# Designing an antibody against an AAA family ATPase

The target, an AAA family ATPase (possibly a single domain of it), whose residues carry no prefix: MISLLGAQRTGKTTLAKAYAEAAGIKFVPTSASATFERLGYSPKADYPFETRLMIQREILRDVNRLYERSGVKFITDRSPIDLLGYTLADVQRNNVPYELAAEVERYANDCYECANRHFTALILVQPGIRPVEEEGKAPANPSYMEHLNALMLGLLTDDRLQTDHFLIPRRYTSVEKRIEAITYALGKSTERHQAKMDSMLDRGMMIH

The starting antibody Fv, with heavy (H:) and light (L:) chains each numbered sequentially: VH: EVKLVESEGGLVQPGSSMKFSCTASGFTIDDYYMAWVRQVPGKGLEWVANINRGSDKTDYLDSLKSRFIISRDNAKNILYLQMSSLKSEDTATYYCARDSELFYFEYWGQGTTLTVSS VL: DIVMTQSQKFMSTSVGDRVSVTCKASQNIENYLAWYQQKPGQSPKALIYSATRRQSGVPDRFTGSGSGTDFTLTINNVQSEDLAYFCQQVYTDPVTFGGGTKLEIK

Folding the sequences together gives this model.
């Protein structure tokens, strides 16, 4: 159970699909738009922060159920850490009342719990490729992409995260090299878990 | 046009086995979470089983878990329900259903009737 | 498991009436509720999802309301073909249905 994460326009969806095909596992798409539809909100409308936080919490609930339904062999293109990164960027841009601080803290804890529960590895796709322009979307904003990348880097180092995390080096620009990086990271994650199990057996600890 | 068509039902004796198929058209079942739902005559609806995309996770009503198997053949676009050790309480109309991204059954087959009677 | 209760199994009504079908959940299910219509000899048809949202092609005479534990399907201008209605929670697995409410047309 693997998730890519990173700013939009880093090519993570294309990469997740390509890796799924190469590795013979399923790609699980995530869609915030289904949650917006369920709630009767527009993804394009501007809402007060309290409303946007409520929507983000509902998105987290819907993706958590999606991950539960997806079994154990999948890759996805959006993690709970992505969701938290966007929410924290939104906090920074708004005058958020103190009363909402507890709600933001609960949401952050829920994002980490979701990541720890469903994923064995989180793989950050850093801005190192020219942003992919998409028809019908605004031009990519490189400064915003770097801002989100910095937030996600910080979030990945928080001690609430138990899931292994890895970075794709910015110099890796081809899909083939990026697939090799994912394969290597997953191999290292497996070796690390095996070493922990072997150490526990050597100390005579019970295995769960 | 989305369409789900269940195989022919039947009359069987208790302890028998039976397999239903559901042929899908207008969409690819590999892209969807699929289900079986049954309706006992004169009673409400009861969820039977679900199968996820890629068929690596199946879930069942607890009372049916040891006797019923959901599966699918994505190449043929067919969903299956294998039923064994059938009991009189399994007498029902069985529906094939497609789950939505919003977690409800948006499309249903026309239904097929199983009668388990001695 | 979450028990869905439709306390009225039968309701008598007439063509043109306004009828309210109720559904109660045994715990808070937010808005994770669907309503289905079933005509005699036919499969169920989705009417309402997310408690209040009409499925595409469903007439606006069908209105869903409620959240949490108490839900209502309101049917305006009852027609001779309006027969049985079921609620369903989709909050958590296993998804469960109400026992149904059958309209008896006078």

All structures and outcomes here are computer predictions, and none comes from a laboratory measurement.

## The loops around R65 and R69

Q: Suppose H:F103Y/L:S50I/L:Y91H is introduced. What happens to predicted binding?

A: It drops sharply, and the starting design stays the reference. In the reference, H:F103 in CDR-H3 rests against the target's D62, R65 and R69, L:S50 lies against R38, and L:Y91 contacts R61, partly through a backbone hydrogen bond. The mutant has no reliable pose. An added hydroxyl or a bulkier isoleucine might crowd these sites, but no single mutation can be blamed.

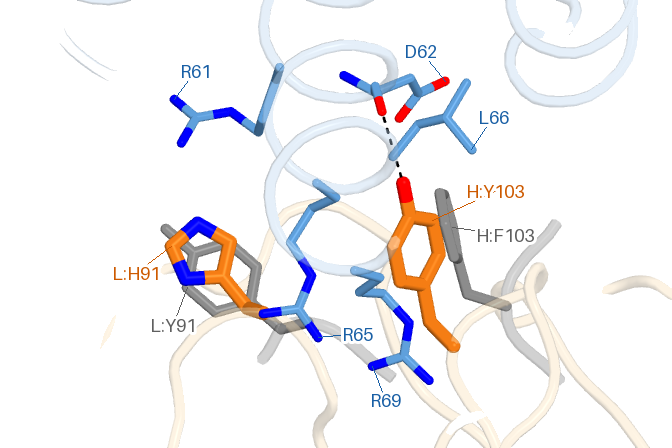
H:F103Y and L:Y91H near R61, D62, R65 and R69, with old side chains gray, new ones orange and target residues blue. Each close-up shows one of several predicted models, with close polar atoms joined by dashes; only those that persist from model to model count as bonds in the text.

Q: Does H:Y33E/H:N52Q/H:R53W reduce predicted affinity?

A: Yes, greatly. H:Y33 in CDR-H1 leans on R69, while in CDR-H2, H:N52 hydrogen-bonds to the R69 backbone and H:R53 makes a backbone hydrogen bond to K26. The mutant cannot be placed with confidence. Longer or bulkier side chains may distort CDR-H2, though the effects are inseparable.

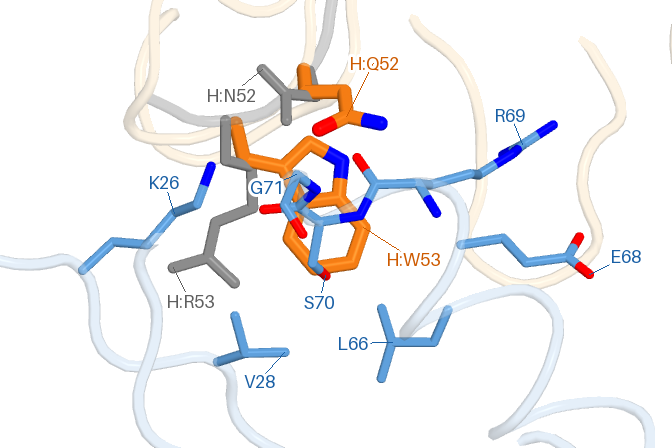
H:R53W and H:N52Q near K26, E68, R69 and S70.

## The light chain and the target's charges

Q: Is H:E101D/L:Y32R/L:Y49E predicted to be the better binder?

A: No, it is predicted to be far worse, with no dependable pose. H:E101 only grazes A34, but L:Y32 in CDR-L1 hydrogen-bonds to R38 and D62, and the framework residue L:Y49 to E37. The new arginine would sit near R38 and R61, and the new glutamate near E37, so repulsion is a plausible cause.

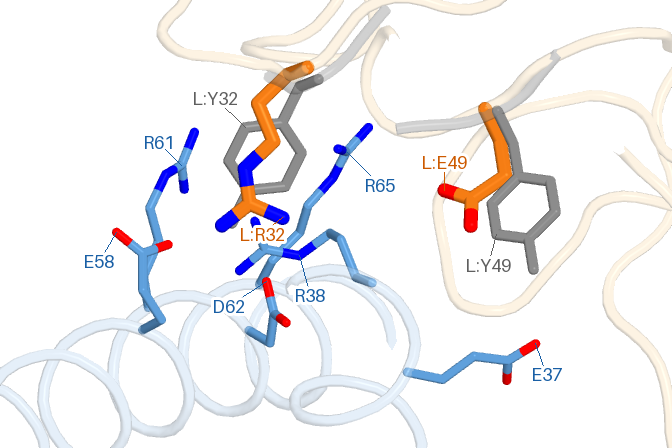
L:Y32R and L:Y49E near E37, R38, R61 and D62.

Q: After H:G54R/L:E30K/L:D93A, does the modelled antibody attach better?

A: No, it attaches much less well, and its position becomes uncertain. H:G54 sits at the fringe near K26, and L:E30 is close to the like-charged E58. L:D93 in CDR-L3 forms salt bridges with R65 and R69, which alanine cannot make. All three mutations also shift the binder toward positive charge, probably unhelpful against so basic a surface.

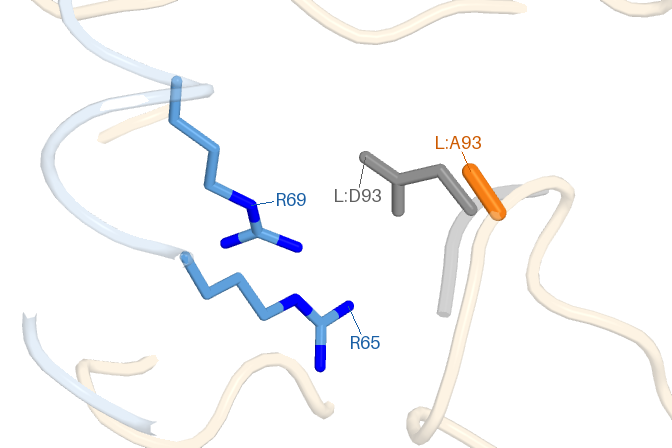
L:D93A beside R65 and R69.

## CDR-H1 and CDR-L3

Q: Is H:D30E/H:Y33S/L:V90G expected to keep, gain or lose binding?

A: It is likely to gain binding, and it becomes the reference. H:D30 has no stable contact, whereas the longer H:E30 reaches K26 in a target loop and forms a salt bridge. H:S33 gives up the tyrosine's contact with R69, and L:G90 keeps the backbone hydrogen bond to R65. Elsewhere, H:N52 settles against R69, H:K57 leaves it, and H:D56 loses its salt bridge with K26. The new bridge may help, but the credit belongs to the whole set.

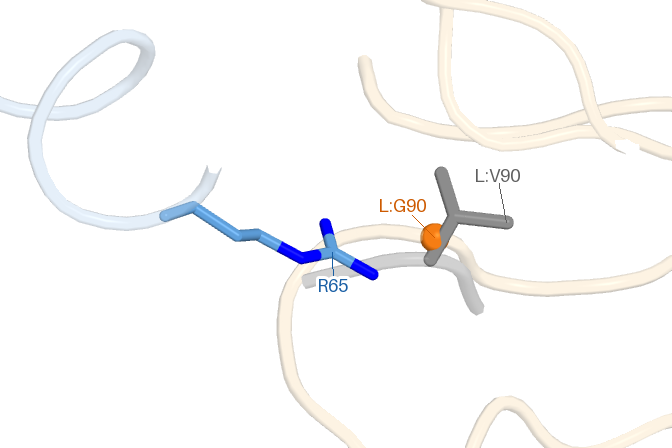
L:V90G beside R65.

Q: Does H:S33F/L:E30Q/L:D93N make the predicted association less stable?

A: Yes, much less stable, and no convincing pose remains. Phenylalanine restores bulk where H:S33 has no steady contact. The two amides remove negative charges, one near E58 and one paired with R65 and R69. Losing those salt bridges is a reasonable suspect, though this mutant cannot establish it.

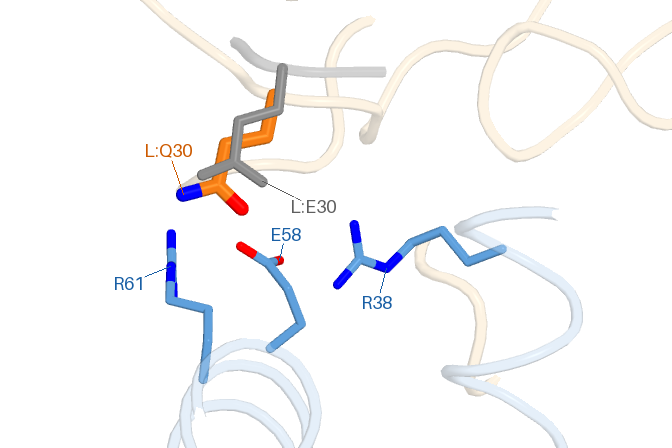
L:E30Q near R38, E58 and R61.

Q: What happens to predicted binding with H:S33F/L:Y91E/L:D93N?

A: It falls steeply, leaving the pose unresolved. In the reference, L:Y91 rests on R61 and makes backbone hydrogen bonds to R61 and R65. Alongside the added bulk at H:33, this mutant effectively moves an acid from L:93 to L:91. Preserving the loop's net charge is evidently not enough in this combination.

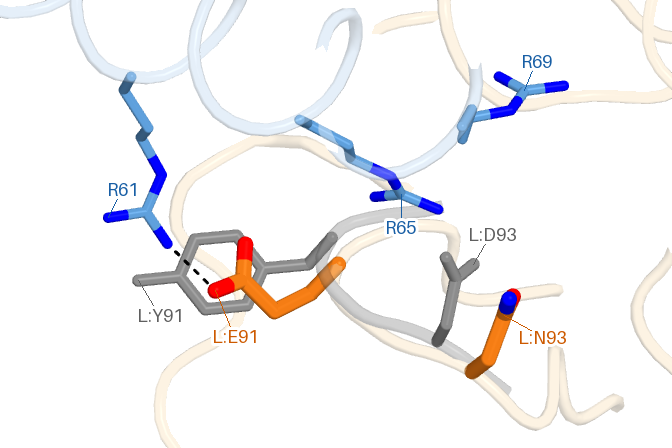
L:Y91E and L:D93N near R61, R65 and R69.

Q: Does L:D93N alone reduce predicted affinity?

A: Yes, severely, and the model finds no trustworthy pose. Asparagine is about the size of aspartate and can still hydrogen-bond, but it cannot form the salt bridges with R65 and R69. The charge itself therefore appears to matter, which could also account for the earlier mutants that remove it.

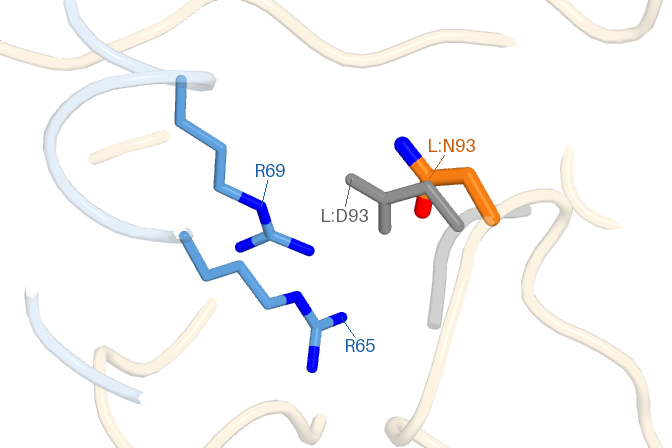
L:D93N beside R65 and R69.

Q: Is H:K57R/L:Y91E/L:D93N predicted to be the better binder?

A: No, it is predicted to be much worse, without a settled pose. H:K57 in CDR-H2 touches G71, and arginine preserves its charge. Since L:D93N is so damaging by itself, this result says little about H:K57R, except that the other mutations do not compensate.

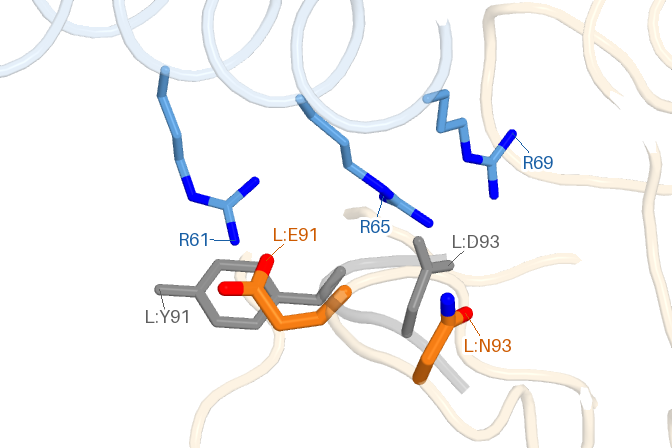
L:Y91E and L:D93N shown with R61, R65 and R69.

Q: With only L:Y91E, does the modelled antibody attach better?

A: No, it attaches far less well and cannot be positioned reliably. An acid beside R61 and R65 looks attractive, and backbone hydrogen bonds could in principle survive the swap. The tyrosine ring, however, lies against R61 and may also support the loop's shape. Glutamate probably replaces neither role.

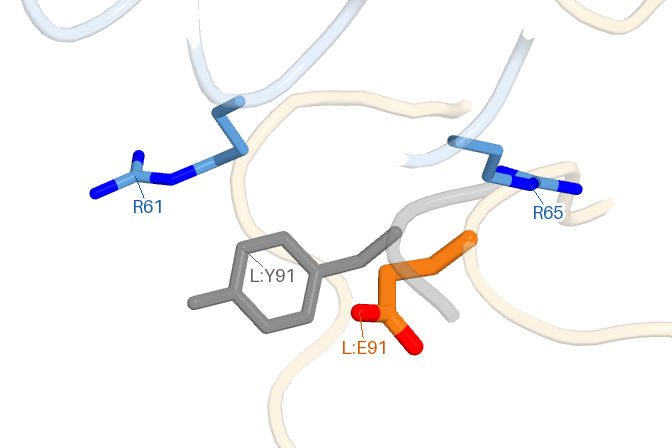
L:Y91E beside R61 and R65.

## CDR-L1 and CDR-L3

Q: Is L:E30Q alone expected to keep, gain or lose binding?

A: It is likely to lose binding, though less drastically. Glutamine removes the apparent repulsion with E58, yet only brushes E58 and R38. Across the interface, H:S55 and H:K57 meet S70, while H:E30 stops packing against K26. Attraction between L:E30 and the neighbouring arginines may outweigh the nearby like charge.

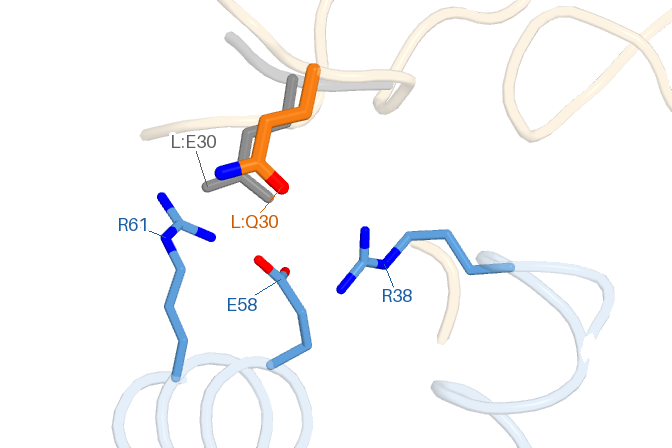
L:E30Q among R38, E58 and R61.

Q: Does L:P94L make the predicted association less stable?

A: No, it becomes much more stable, and this mutant is the new reference. Neither proline nor leucine at this CDR-L3 position makes a lasting target contact, so direct contacts do not explain the gain. The changes appear in the heavy chain: H:D31 gains a salt bridge with K26, H:S33 meets R69, and H:N52 shifts its hydrogen bond from the backbone of R69 to that of E68. Replacing the rigid proline may let the loop beside L:D93, or the two chains, settle differently.

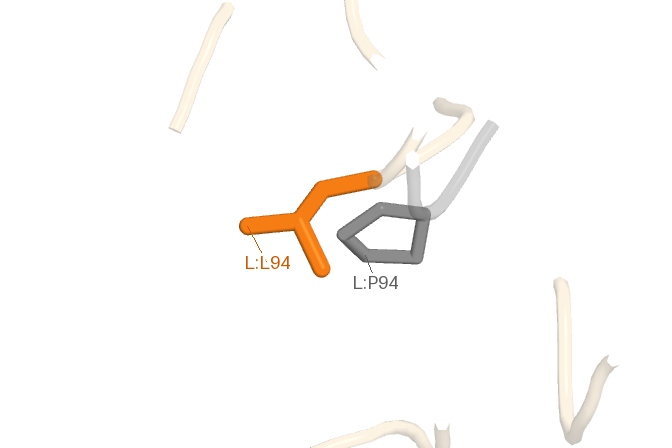
L:P94L, with no target residue close enough to be drawn.

## CDR-L3, CDR-H3 and the flanking loops

Q: Suppose L:G90I is introduced. What happens to predicted binding?

A: It decreases greatly, and no credible pose emerges. L:G90 binds R65 through its backbone, so a side chain adds nothing obvious. Valine makes the same bond in the starting design, so glycine is not essential there. Isoleucine may simply be too large, or the rearranged interface may leave less room.

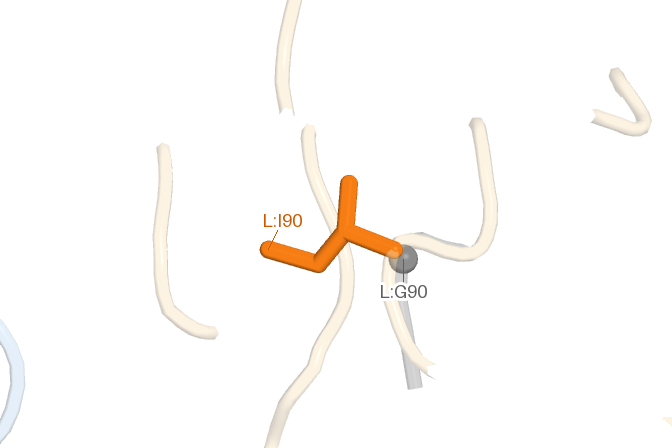
L:G90I, shown without any nearby target residue.

Q: Does H:D99G reduce predicted affinity?

A: Yes, by a wide margin, with the pose left in doubt. H:D99 in CDR-H3 lies against R69, its salt-bridge partner in the starting design. Glycine removes both the contact and the negative charge, and it may loosen the loop as well.

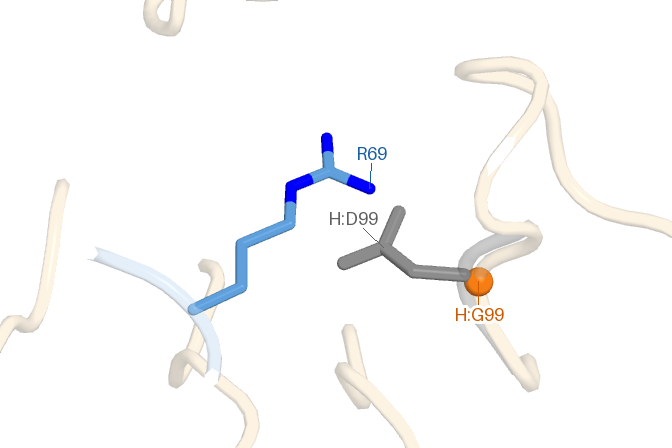
H:D99G beside R69.

Q: Is H:E30S/L:N31G/L:G90T predicted to be the better binder?

A: No, it is predicted to be far worse, with no secure pose. Serine cannot keep the salt bridge between H:E30 and K26. Glycine removes the side chain of L:N31, which rests against R38 and hydrogen-bonds to it, including to its backbone. Threonine adds a branched side chain at L:90. Any of these could contribute.

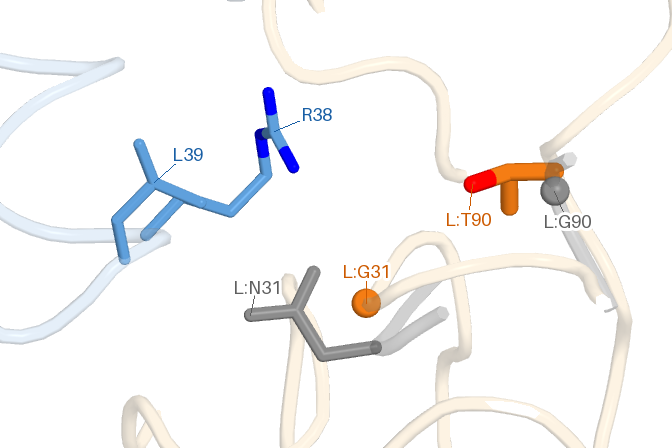
L:N31G and L:G90T, with R38 and L39 drawn.

## What the target wants from a binder

The best design carries H:D30E/H:Y33S/L:V90G/L:P94L and is predicted to bind far better than the start, with a confidently modelled interface: VH: EVKLVESEGGLVQPGSSMKFSCTASGFTIEDYSMAWVRQVPGKGLEWVANINRGSDKTDYLDSLKSRFIISRDNAKNILYLQMSSLKSEDTATYYCARDSELFYFEYWGQGTTLTVSS VL: DIVMTQSQKFMSTSVGDRVSVTCKASQNIENYLAWYQQKPGQSPKALIYSATRRQSGVPDRFTGSGSGTDFTLTINNVQSEDLAYFCQQGYTDLVTFGGGTKLEIK

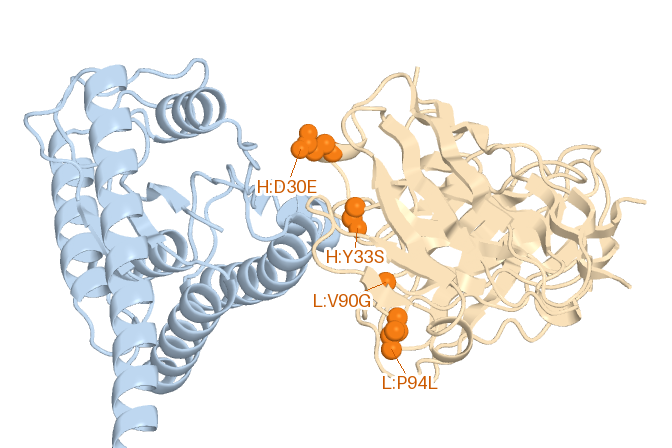
The final complex, with the target pale blue, the binder pale orange and side chains that differ from the start as orange spheres.

The predictions favor acids placed against the target's helical arginines. The clearest cases are L:D93, facing R65 and R69, and H:D99, against R69. L:E30 is also worth keeping, and in the final model it pairs with R61 despite lying near E58. At the loop residue K26, H:E30 and H:D31 supply salt bridges, though neither is tested alone.

The favored design combines these charges with aromatic and polar contacts. Tyrosine is preferred to glutamate at L:91. H:F103 covers D62, R65, L66 and R69, while L:N31, L:Y32 and L:Y49 hydrogen-bond around E37, R38 and D62, and CDR-H2 grips the backbone from E68 to V72. Support for these latter positions comes from modelled contacts and combined mutations.

Away from direct side-chain contacts, the predictions favor a small residue at L:90 and leucine over proline at L:94. They argue against neutralizing the key acids, putting isoleucine at L:90, or assuming that any acid near an arginine will help.